Engineer: The target is a 4Fe-4S ferredoxin from Desulfobacteraceae: MIKHGKPVIDLSECVLCDICVELCPDVFIKNSSDYIEVSENVEQLLYDDHGNLINPSLLEDIKDAIKTCRGDCISWDEKTETKSV

The starting antibody Fv, numbered sequentially along each chain, is: VH: DVQLQESGPSLVKPSQTLSLTCSVTGDVRRAKSLSWIRKFPGNRLEYMGYVTNKGKTYYNPSLKSRISITRDTSKNQYYLDLNSVTTEDTATYYCANANLEYWGQGTLVTVSA VL: DIVLTQSPATLSVTPGNSVSLSCRASQSIGRHFHWYQQKSHESPRLLIKYAYMLESGIPSRFRGRGRGTRFRLSINSVETEDFGMYFCQQFDEFPDTFGGGTKLEIK

Predicted structure:
């Protein structure tokens, strides 16, 4: 079941195995210090302006990266449904 | 580049604990996690488990009650203990980094009375 | 555990000819799959990552194909340094598992 959200990395747990960068380079980016960051564009790559998923193949690549991460350091940060007051 | 080197006894008696050390030199950031793999006579490879830079361990269920993988970050060393060995544990033991890109040269451990 | 079955067990080839090695998984593993070479008295050497991506320093005569349950390693124009053991590996589900190996030997 697809839930609106984005991947996040706990860098303190990262073992620098590079699997996520190699499986999903549009999302997981190695910076100049060889640490891994999530692209600032990840939400625009996944969703349209109305929150609809527009790139299901990229979502699958993210799931593959989460599944295979040797540090268990990548998680899915679900967008909490909040009703405005 | 990173270099990995296994060390320890080449002969262990049945029922004893097999203890090995993996020493990491060079670019130690490439080995923030350390895996142990063994190759039996007859060329069968078995992934034994790994430990992360935070000390989390992941063990092959086939070995879970007998295996311990630990580390000493101040020495850049990783350790394998395998309890209650039998002759079926005779194998060449390798250490490797998280994605199995860098391997040690391997050390043969014979379990014999 | 996911079983990887390699075939053939032994492959005899004259240098200059081309060969293909197979590895079959007991369930779909996507491309969470690597190939290794191991020569006599050496440790395993990573050849091909994610079923198709050549590791740095590996000659272009090596080629990987496959996804899901069936994978192949091809070597075009085998050279004398290519003889040895070849292993496939899956990392889709822990524990990682390896195939039983294919021995590539001179004919």
């Amino acid at each position: 079941m697809i839930k609106h959200g984005k991947p996040v990395i706990d860098l303190s747990e990262c073992v620098l195995c590079d699997i996520c960068v190699e499986l999903c380079p549009d999302v997981f980016i190695k910076n100049s210090s060889d640490y891994i960051e999530v692209s600032e564009n990840v939400e625009q790559l996944l969703y349209d302006d109305h929150g609809n998923l527009i790139n299901p193949s990229l979502l699958e690549d993210i799931k593959d990266a989460i599944k295979t991460c040797r540090g268990d350091c990548i998680s899915w940060d679900e967008k909490t449904e909040t009703k405005s007051v | 580049d990173v270099q990995l080197q296994e060390s320890g006894p080449s002969l262990v008696k049945p029922s004893q604990t097999l203890s090995l050390t993996c020493s990491v030199t060079g670019d130690v950031r490439r080995a923030k996690s350390l895996s142990w793999i063994r190759k039996f006579p007859g060329n069968r490879l078995e992934y034994m488990g790994y430990v992360t830079n935070k000390g989390k361990t992941y063990y092959n269920p086939s070995l879970k009650s007998r295996i311990s993988i630990t580390r000493d970050t101040s020495k850049n060393q990783y350790y394998l203990d395998l309890n209650s060995v039998t002759t079926e544990d005779t194998a060449t033991y390798y250490c490797a980094n998280a994605n199995l890109e860098y391997w040690g040269q391997g050390t043969l451990v014979t379990v014999s009375a | 555990d996911i079983v990887l079955t390699q075939s053939p067990a032994t492959l005899s080839v004259t240098p200059g000819n081309s060969v293909s090695l197979s590895c079959r998984a007991s369930q779909s593993i996507g491309r969470h799959f690597h190939w290794y070479q191991q020569k006599s008295h050496e440790s395993p050497r990573l050849l091909i990552k994610y079923a198709y991506m050549l590791e740095s320093g590996i000659p272009s005569r090596f080629r990987g194909r496959g996804r899901g349950t069936r994978f192949r390693l091809s070597i075009n124009s085998v050279e004398t340094e290519d003889f040895g053991m070849y292993f496939c590996q899956q990392f889709d589900e822990f524990p990682d598992t390896f195939g039983g190996g294919t021995k590539l030997e001179i004919k």

Analyst: All structures and binding effects here are computed predictions rather than laboratory measurements.

Engineer: Heavy-chain Lys32, in CDR-H1, rests against target Val15 and Leu16. Is Lys32Arg likely to make the binder stickier?

Analyst: No, likely unchanged. Arginine covers the same two residues, so either long side chain seems to serve. The starting design remains the parent.

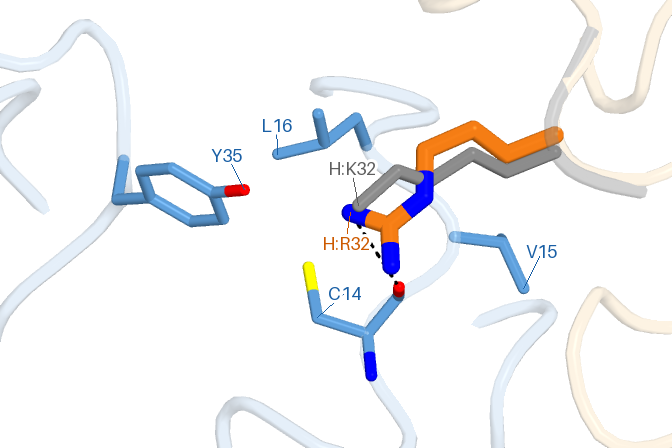
Heavy-chain Lys32Arg near target Val15 and Leu16, with the old side chain gray, the new one orange and target residues blue. In every panel, a dashed line is a polar contact in that particular model; the description keeps to bonds found in a majority of the models.

Engineer: Heavy-chain Lys54, in CDR-H2, lies against target Ser12 and Glu13. Which binds more tightly, Lys54Asn or the parent?

Analyst: They look equivalent in the predictions, so the parent stays. Asparagine hydrogen-bonds to target Glu13 and the Ser12 backbone, without a net gain.

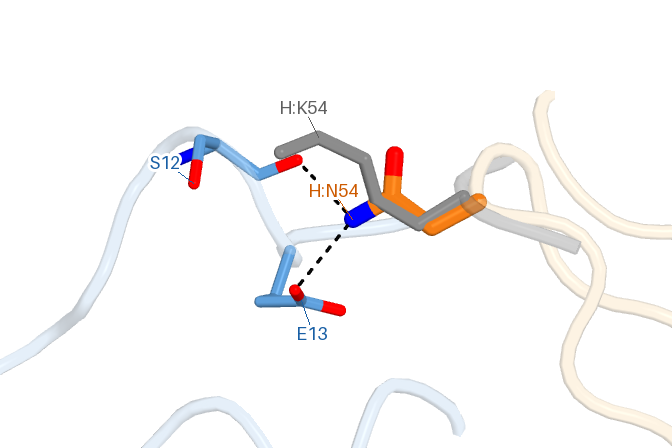
Heavy-chain Lys54Asn beside target Ser12 and Glu13.

Engineer: Light-chain Asp96, in CDR-L3, forms a salt bridge with target Arg70. How does Asp96Glu alter the interaction?

Analyst: It is predicted to diminish it. The bridge survives and heavy-chain Tyr47 gains a hydrogen bond to that arginine, so the contacts don't explain the loss. Perhaps the longer acid fits less comfortably.

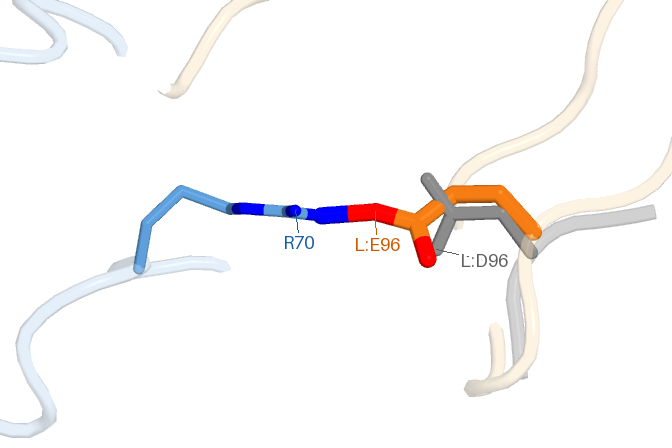
Light-chain Asp96Glu with target Arg70.

Engineer: Heavy-chain Arg29, in CDR-H1, hydrogen-bonds to the backbone of target Ser33. How does Arg29Gly fare?

Analyst: About equally in the model, and it isn't kept. Glycine makes no lasting contact, suggesting that bond contributes little.

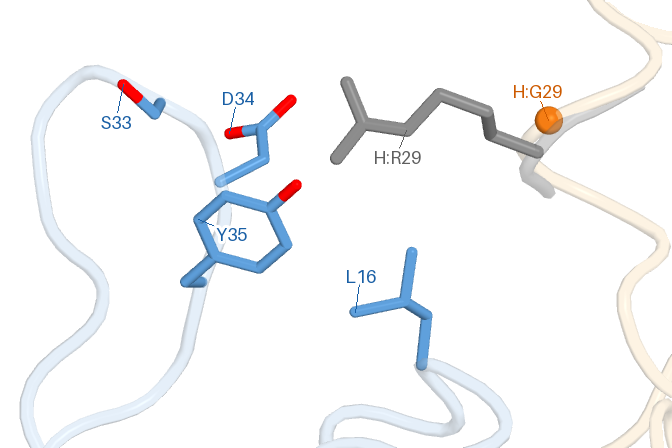
Heavy-chain Arg29Gly near target Leu16, Ser33 and Tyr35.

Engineer: Heavy-chain Tyr50, in CDR-H2, leans on target Arg70 and hydrogen-bonds to its backbone. Does Tyr50Arg make the association less stable?

Analyst: Yes, less stable, as modelled. Two positive charges now sit together and probably repel. The binder shifts, and heavy-chain Lys32 and Ser33 lose their hold on target Val15.

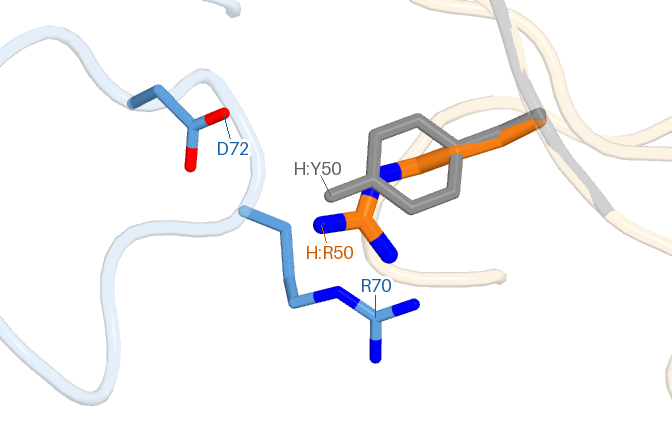
Heavy-chain Tyr50Arg near target Arg70 and Asp72, with the old binder overlaid on the new pose.

Engineer: Next comes heavy-chain Lys32Gly with light-chain His32Phe/Glu93Ser. The lysine covers target Val15 and Leu16, the CDR-L1 histidine meets target Asp64 and Thr68, and the CDR-L3 glutamate has no stable contact. Does this help or harm binding?

Analyst: The prediction is that it harms. Phenylalanine adds contact with target Leu23 and serine stays unengaged, while glycine only grazes target Val15. Uncovering that hydrophobic patch may be the cost, but no swap is isolated.

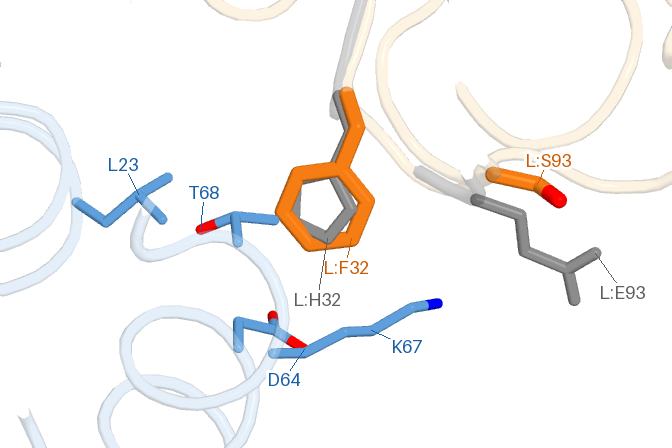
Light-chain His32Phe/Glu93Ser near target Leu23, Asp64, Lys67 and Thr68.

Engineer: Take heavy-chain Lys32Arg with light-chain His32Asp/Asp92Leu. The lysine and histidine start with those same contacts, and Asp92, in CDR-L3, forms a salt bridge with target Lys67. Is this likely to be stickier?

Analyst: Yes, likely stickier, and it becomes the parent. Arginine still covers target Val15 and Leu16, though the new aspartate sits near the like charge of target Asp64. Leucine lies against target Lys67, and light-chain Glu93 takes over the salt bridge. Light-chain Lys49 and Tyr50 lose polar bonds to target Glu22, while light-chain Arg31 gains one to its backbone. Engaging both the lysine's hydrocarbon stem and its charged tip may help, but this round can't assign credit.

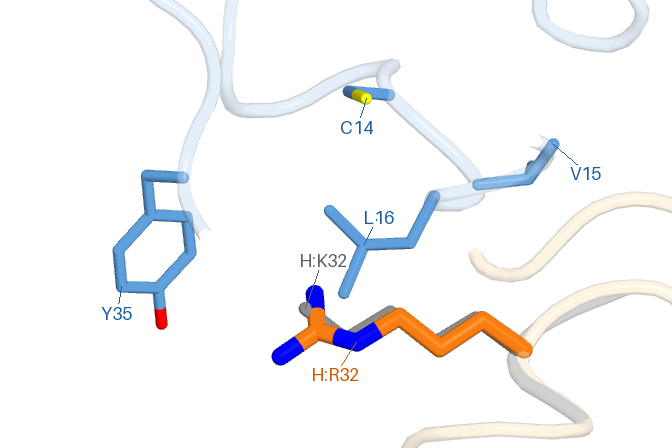
Heavy-chain Lys32Arg near target Cys14, Val15 and Leu16.

Engineer: In this parent, heavy-chain Lys54 still touches target Ser12 and Glu13. Which binds more tightly now, Lys54Asn or the parent?

Analyst: The variant, by prediction, and it is carried forward. Its small amide hydrogen-bonds to target Glu13 and the Ser12 backbone. It made the same bonds in round two, so they don't explain why it pays only in this background.

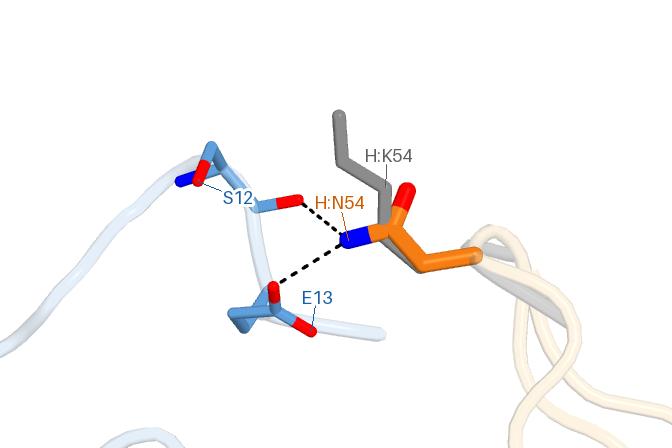
Heavy-chain Lys54Asn with target Ser12 and Glu13.

Engineer: Consider heavy-chain Tyr50Asn/Asn54Ser with light-chain Asp32Glu. The tyrosine holds target Arg70, the asparagine bonds to target Ser12 and Glu13, and the aspartate sits near target Asp64. What happens to the interaction?

Analyst: It is greatly diminished in the model. Heavy-chain Asn50 hardly reaches target Arg70, and serine keeps only the bond to target Glu13. Glutamate touches target Leu23 and Asp64 but retains the like charge. Losing the tyrosine is a plausible cause, given round five, though any of the three could contribute.

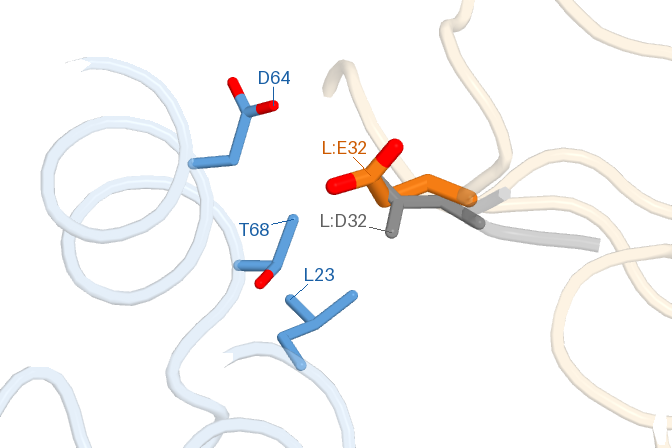
Light-chain Asp32Glu near target Leu23, Asp64 and Thr68.

Engineer: The parent's light-chain Asp32 still faces target Asp64. How does Asp32His, restoring the original residue, fare?

Analyst: It is predicted to fare better and becomes the parent. Histidine nestles against target Leu23, Asp64 and Thr68, and light-chain Leu92 now reaches that aspartate too. Replacing a repelling charge with a ring probably explains it, suggesting round seven gained despite His32Asp.

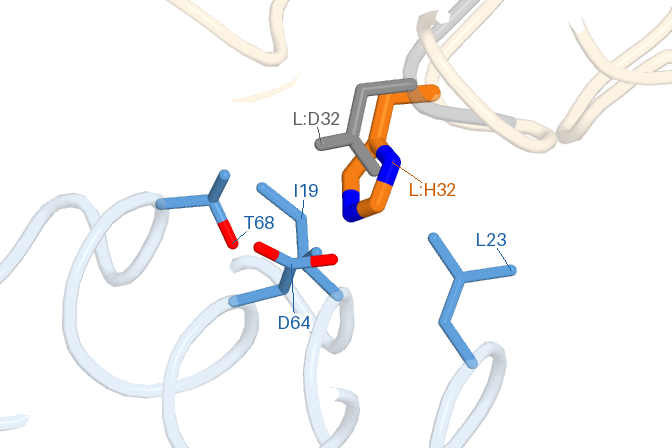
Light-chain Asp32His near target Ile19, Leu23, Asp64 and Thr68.

Engineer: Now heavy-chain Arg32Tyr/Asn53Ile with light-chain Arg31Ala. Heavy-chain Arg32 covers target Val15 and Leu16, Asn53 in CDR-H2 skims target Glu13 through Val15, and light-chain Arg31 brushes target Leu23. Is the association less stable?

Analyst: No, computed stability is about the same, so the parent stands. Tyrosine covers the same pair, isoleucine makes no lasting contact, and alanine still brushes target Leu23. Bulk may matter more than charge at heavy-chain 32, though the swaps could offset one another.

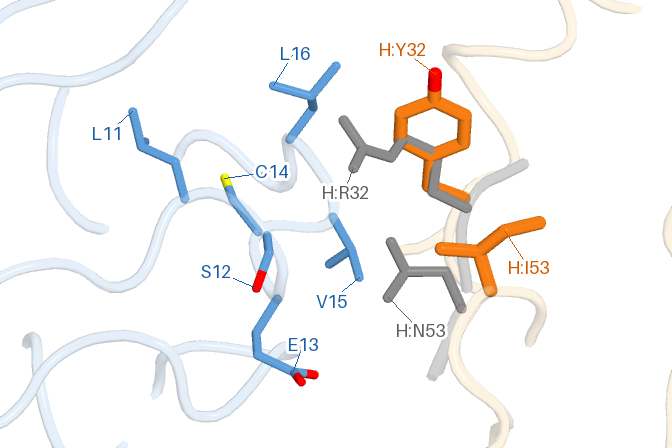
Heavy-chain Arg32Tyr/Asn53Ile near target Glu13, Cys14, Val15 and Leu16.

Engineer: Light-chain Tyr50, in CDR-L2, spans target Ile19, Glu22 and Leu23. Does Tyr50Val help or harm?

Analyst: It harms predicted binding. Valine keeps the latter two but misses target Ile19, probably for lack of a broad ring. Across the interface, heavy-chain Arg32 and Ser33 also let go of target Val15.

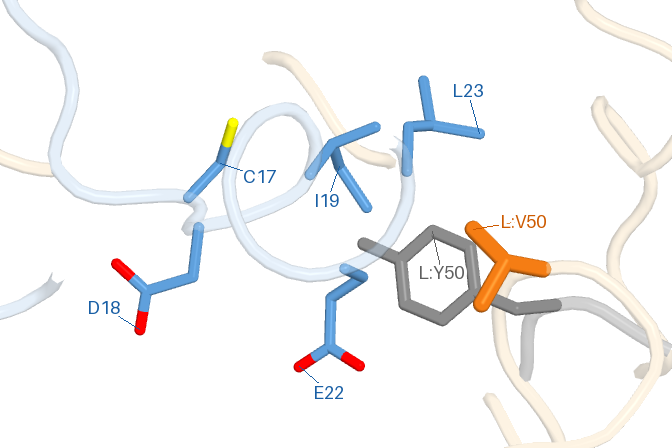
Light-chain Tyr50Val near target Ile19, Glu22 and Leu23.

Engineer: Light-chain Leu92 sits against target Asp64 and Lys67. Is Leu92Val likely to be stickier?

Analyst: No, likely less sticky. Valine only grazes target Lys67 and Thr68, and light-chain Glu93 loses its salt bridge. Being hydrophobic seems insufficient here without leucine's reach.

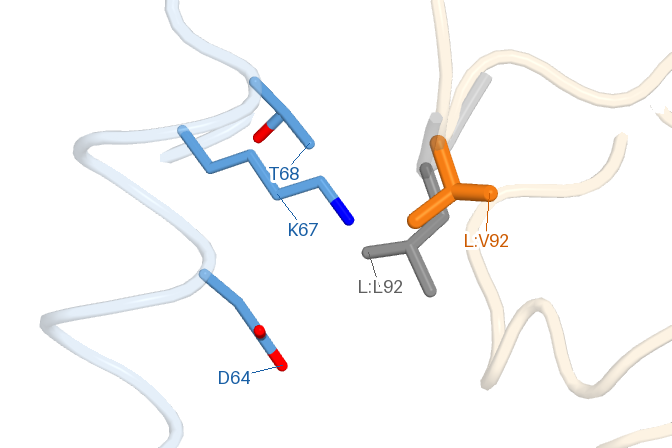
Light-chain Leu92Val near target Asp64, Lys67 and Thr68.

Engineer: Heavy-chain Lys56, in CDR-H2, forms a salt bridge with target Glu13. Which binds more tightly, Lys56Tyr or the parent?

Analyst: The parent is expected to. Tyrosine gives up the bridge and scarcely meets target Asp72, while heavy-chain Tyr50 loses its hydrogen bond to target Arg70. The positive charge probably matters here.

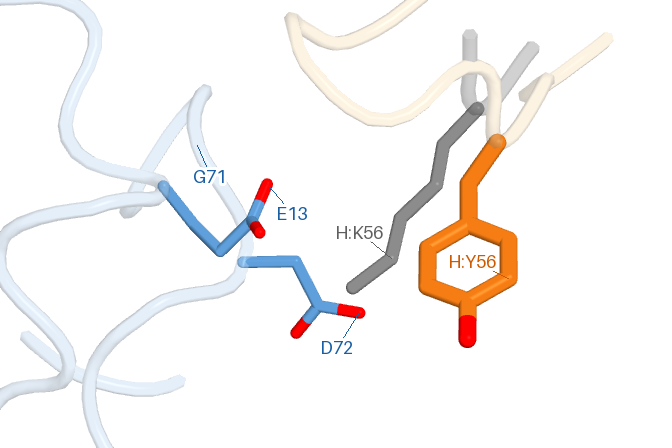
Heavy-chain Lys56Tyr near target Glu13, Gly71 and Asp72.

Engineer: Return to light-chain Tyr50, lying across target Ile19, Glu22 and Leu23. How does Tyr50Lys alter the interaction?

Analyst: The predicted interaction is much weaker. Lysine touches target Glu22 and Leu23 and hydrogen-bonds to the glutamate's backbone, but like valine it misses target Ile19. Light-chain His32, Met53 and Leu92 also lose contacts. A flexible, charged side chain seems a poor substitute for a ring on this partly hydrophobic helix.

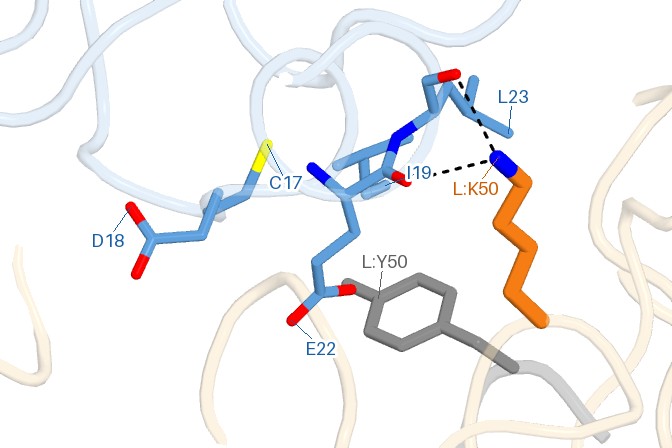
Light-chain Tyr50Lys near target Ile19, Glu22 and Leu23.

Engineer: Which design is best overall?

Analyst: The round-ten parent, carrying heavy-chain Lys32Arg/Lys54Asn and light-chain Asp92Leu. It is predicted to bind far better than the start, with a confidently modelled interface: VH: DVQLQESGPSLVKPSQTLSLTCSVTGDVRRARSLSWIRKFPGNRLEYMGYVTNNGKTYYNPSLKSRISITRDTSKNQYYLDLNSVTTEDTATYYCANANLEYWGQGTLVTVSA VL: DIVLTQSPATLSVTPGNSVSLSCRASQSIGRHFHWYQQKSHESPRLLIKYAYMLESGIPSRFRGRGRGTRFRLSINSVETEDFGMYFCQQFLEFPDTFGGGTKLEIK

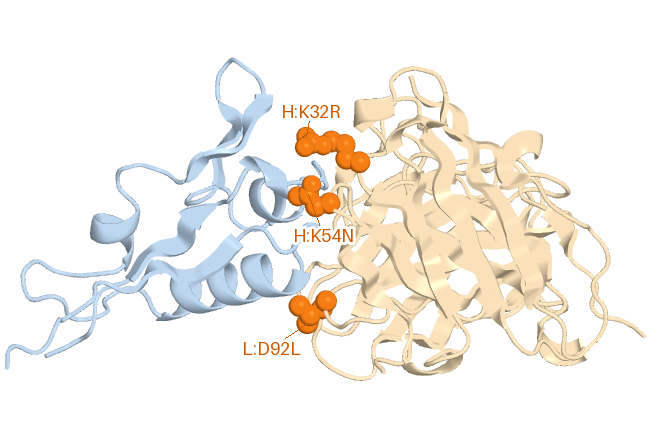
The final complex, with the target pale blue, the binder pale orange and side chains that differ from the start as orange spheres.

Engineer: What does this target want from a binder?

Analyst: Around target Arg70, the predictions favor tyrosine at heavy-chain 50 and the short acid aspartate at light-chain 96. Target Ser12 and Glu13 suit lysine at heavy-chain 56 and, depending on background, asparagine at heavy-chain 54. Target Val15 and Leu16 appear to want a large side chain at heavy-chain 32.

On the helices, the predictions favor tyrosine at light-chain 50 over target Ile19, Glu22 and Leu23, and histidine at light-chain 32 against target Leu23, Asp64 and Thr68. Target Lys67 suits leucine at light-chain 92, with light-chain Glu93 supplying the salt bridge.

They argue against like charges beside target Arg70 or Asp64, giving up the bridge to target Glu13, shortening light-chain Leu92, or removing the ring from either chain's Tyr50.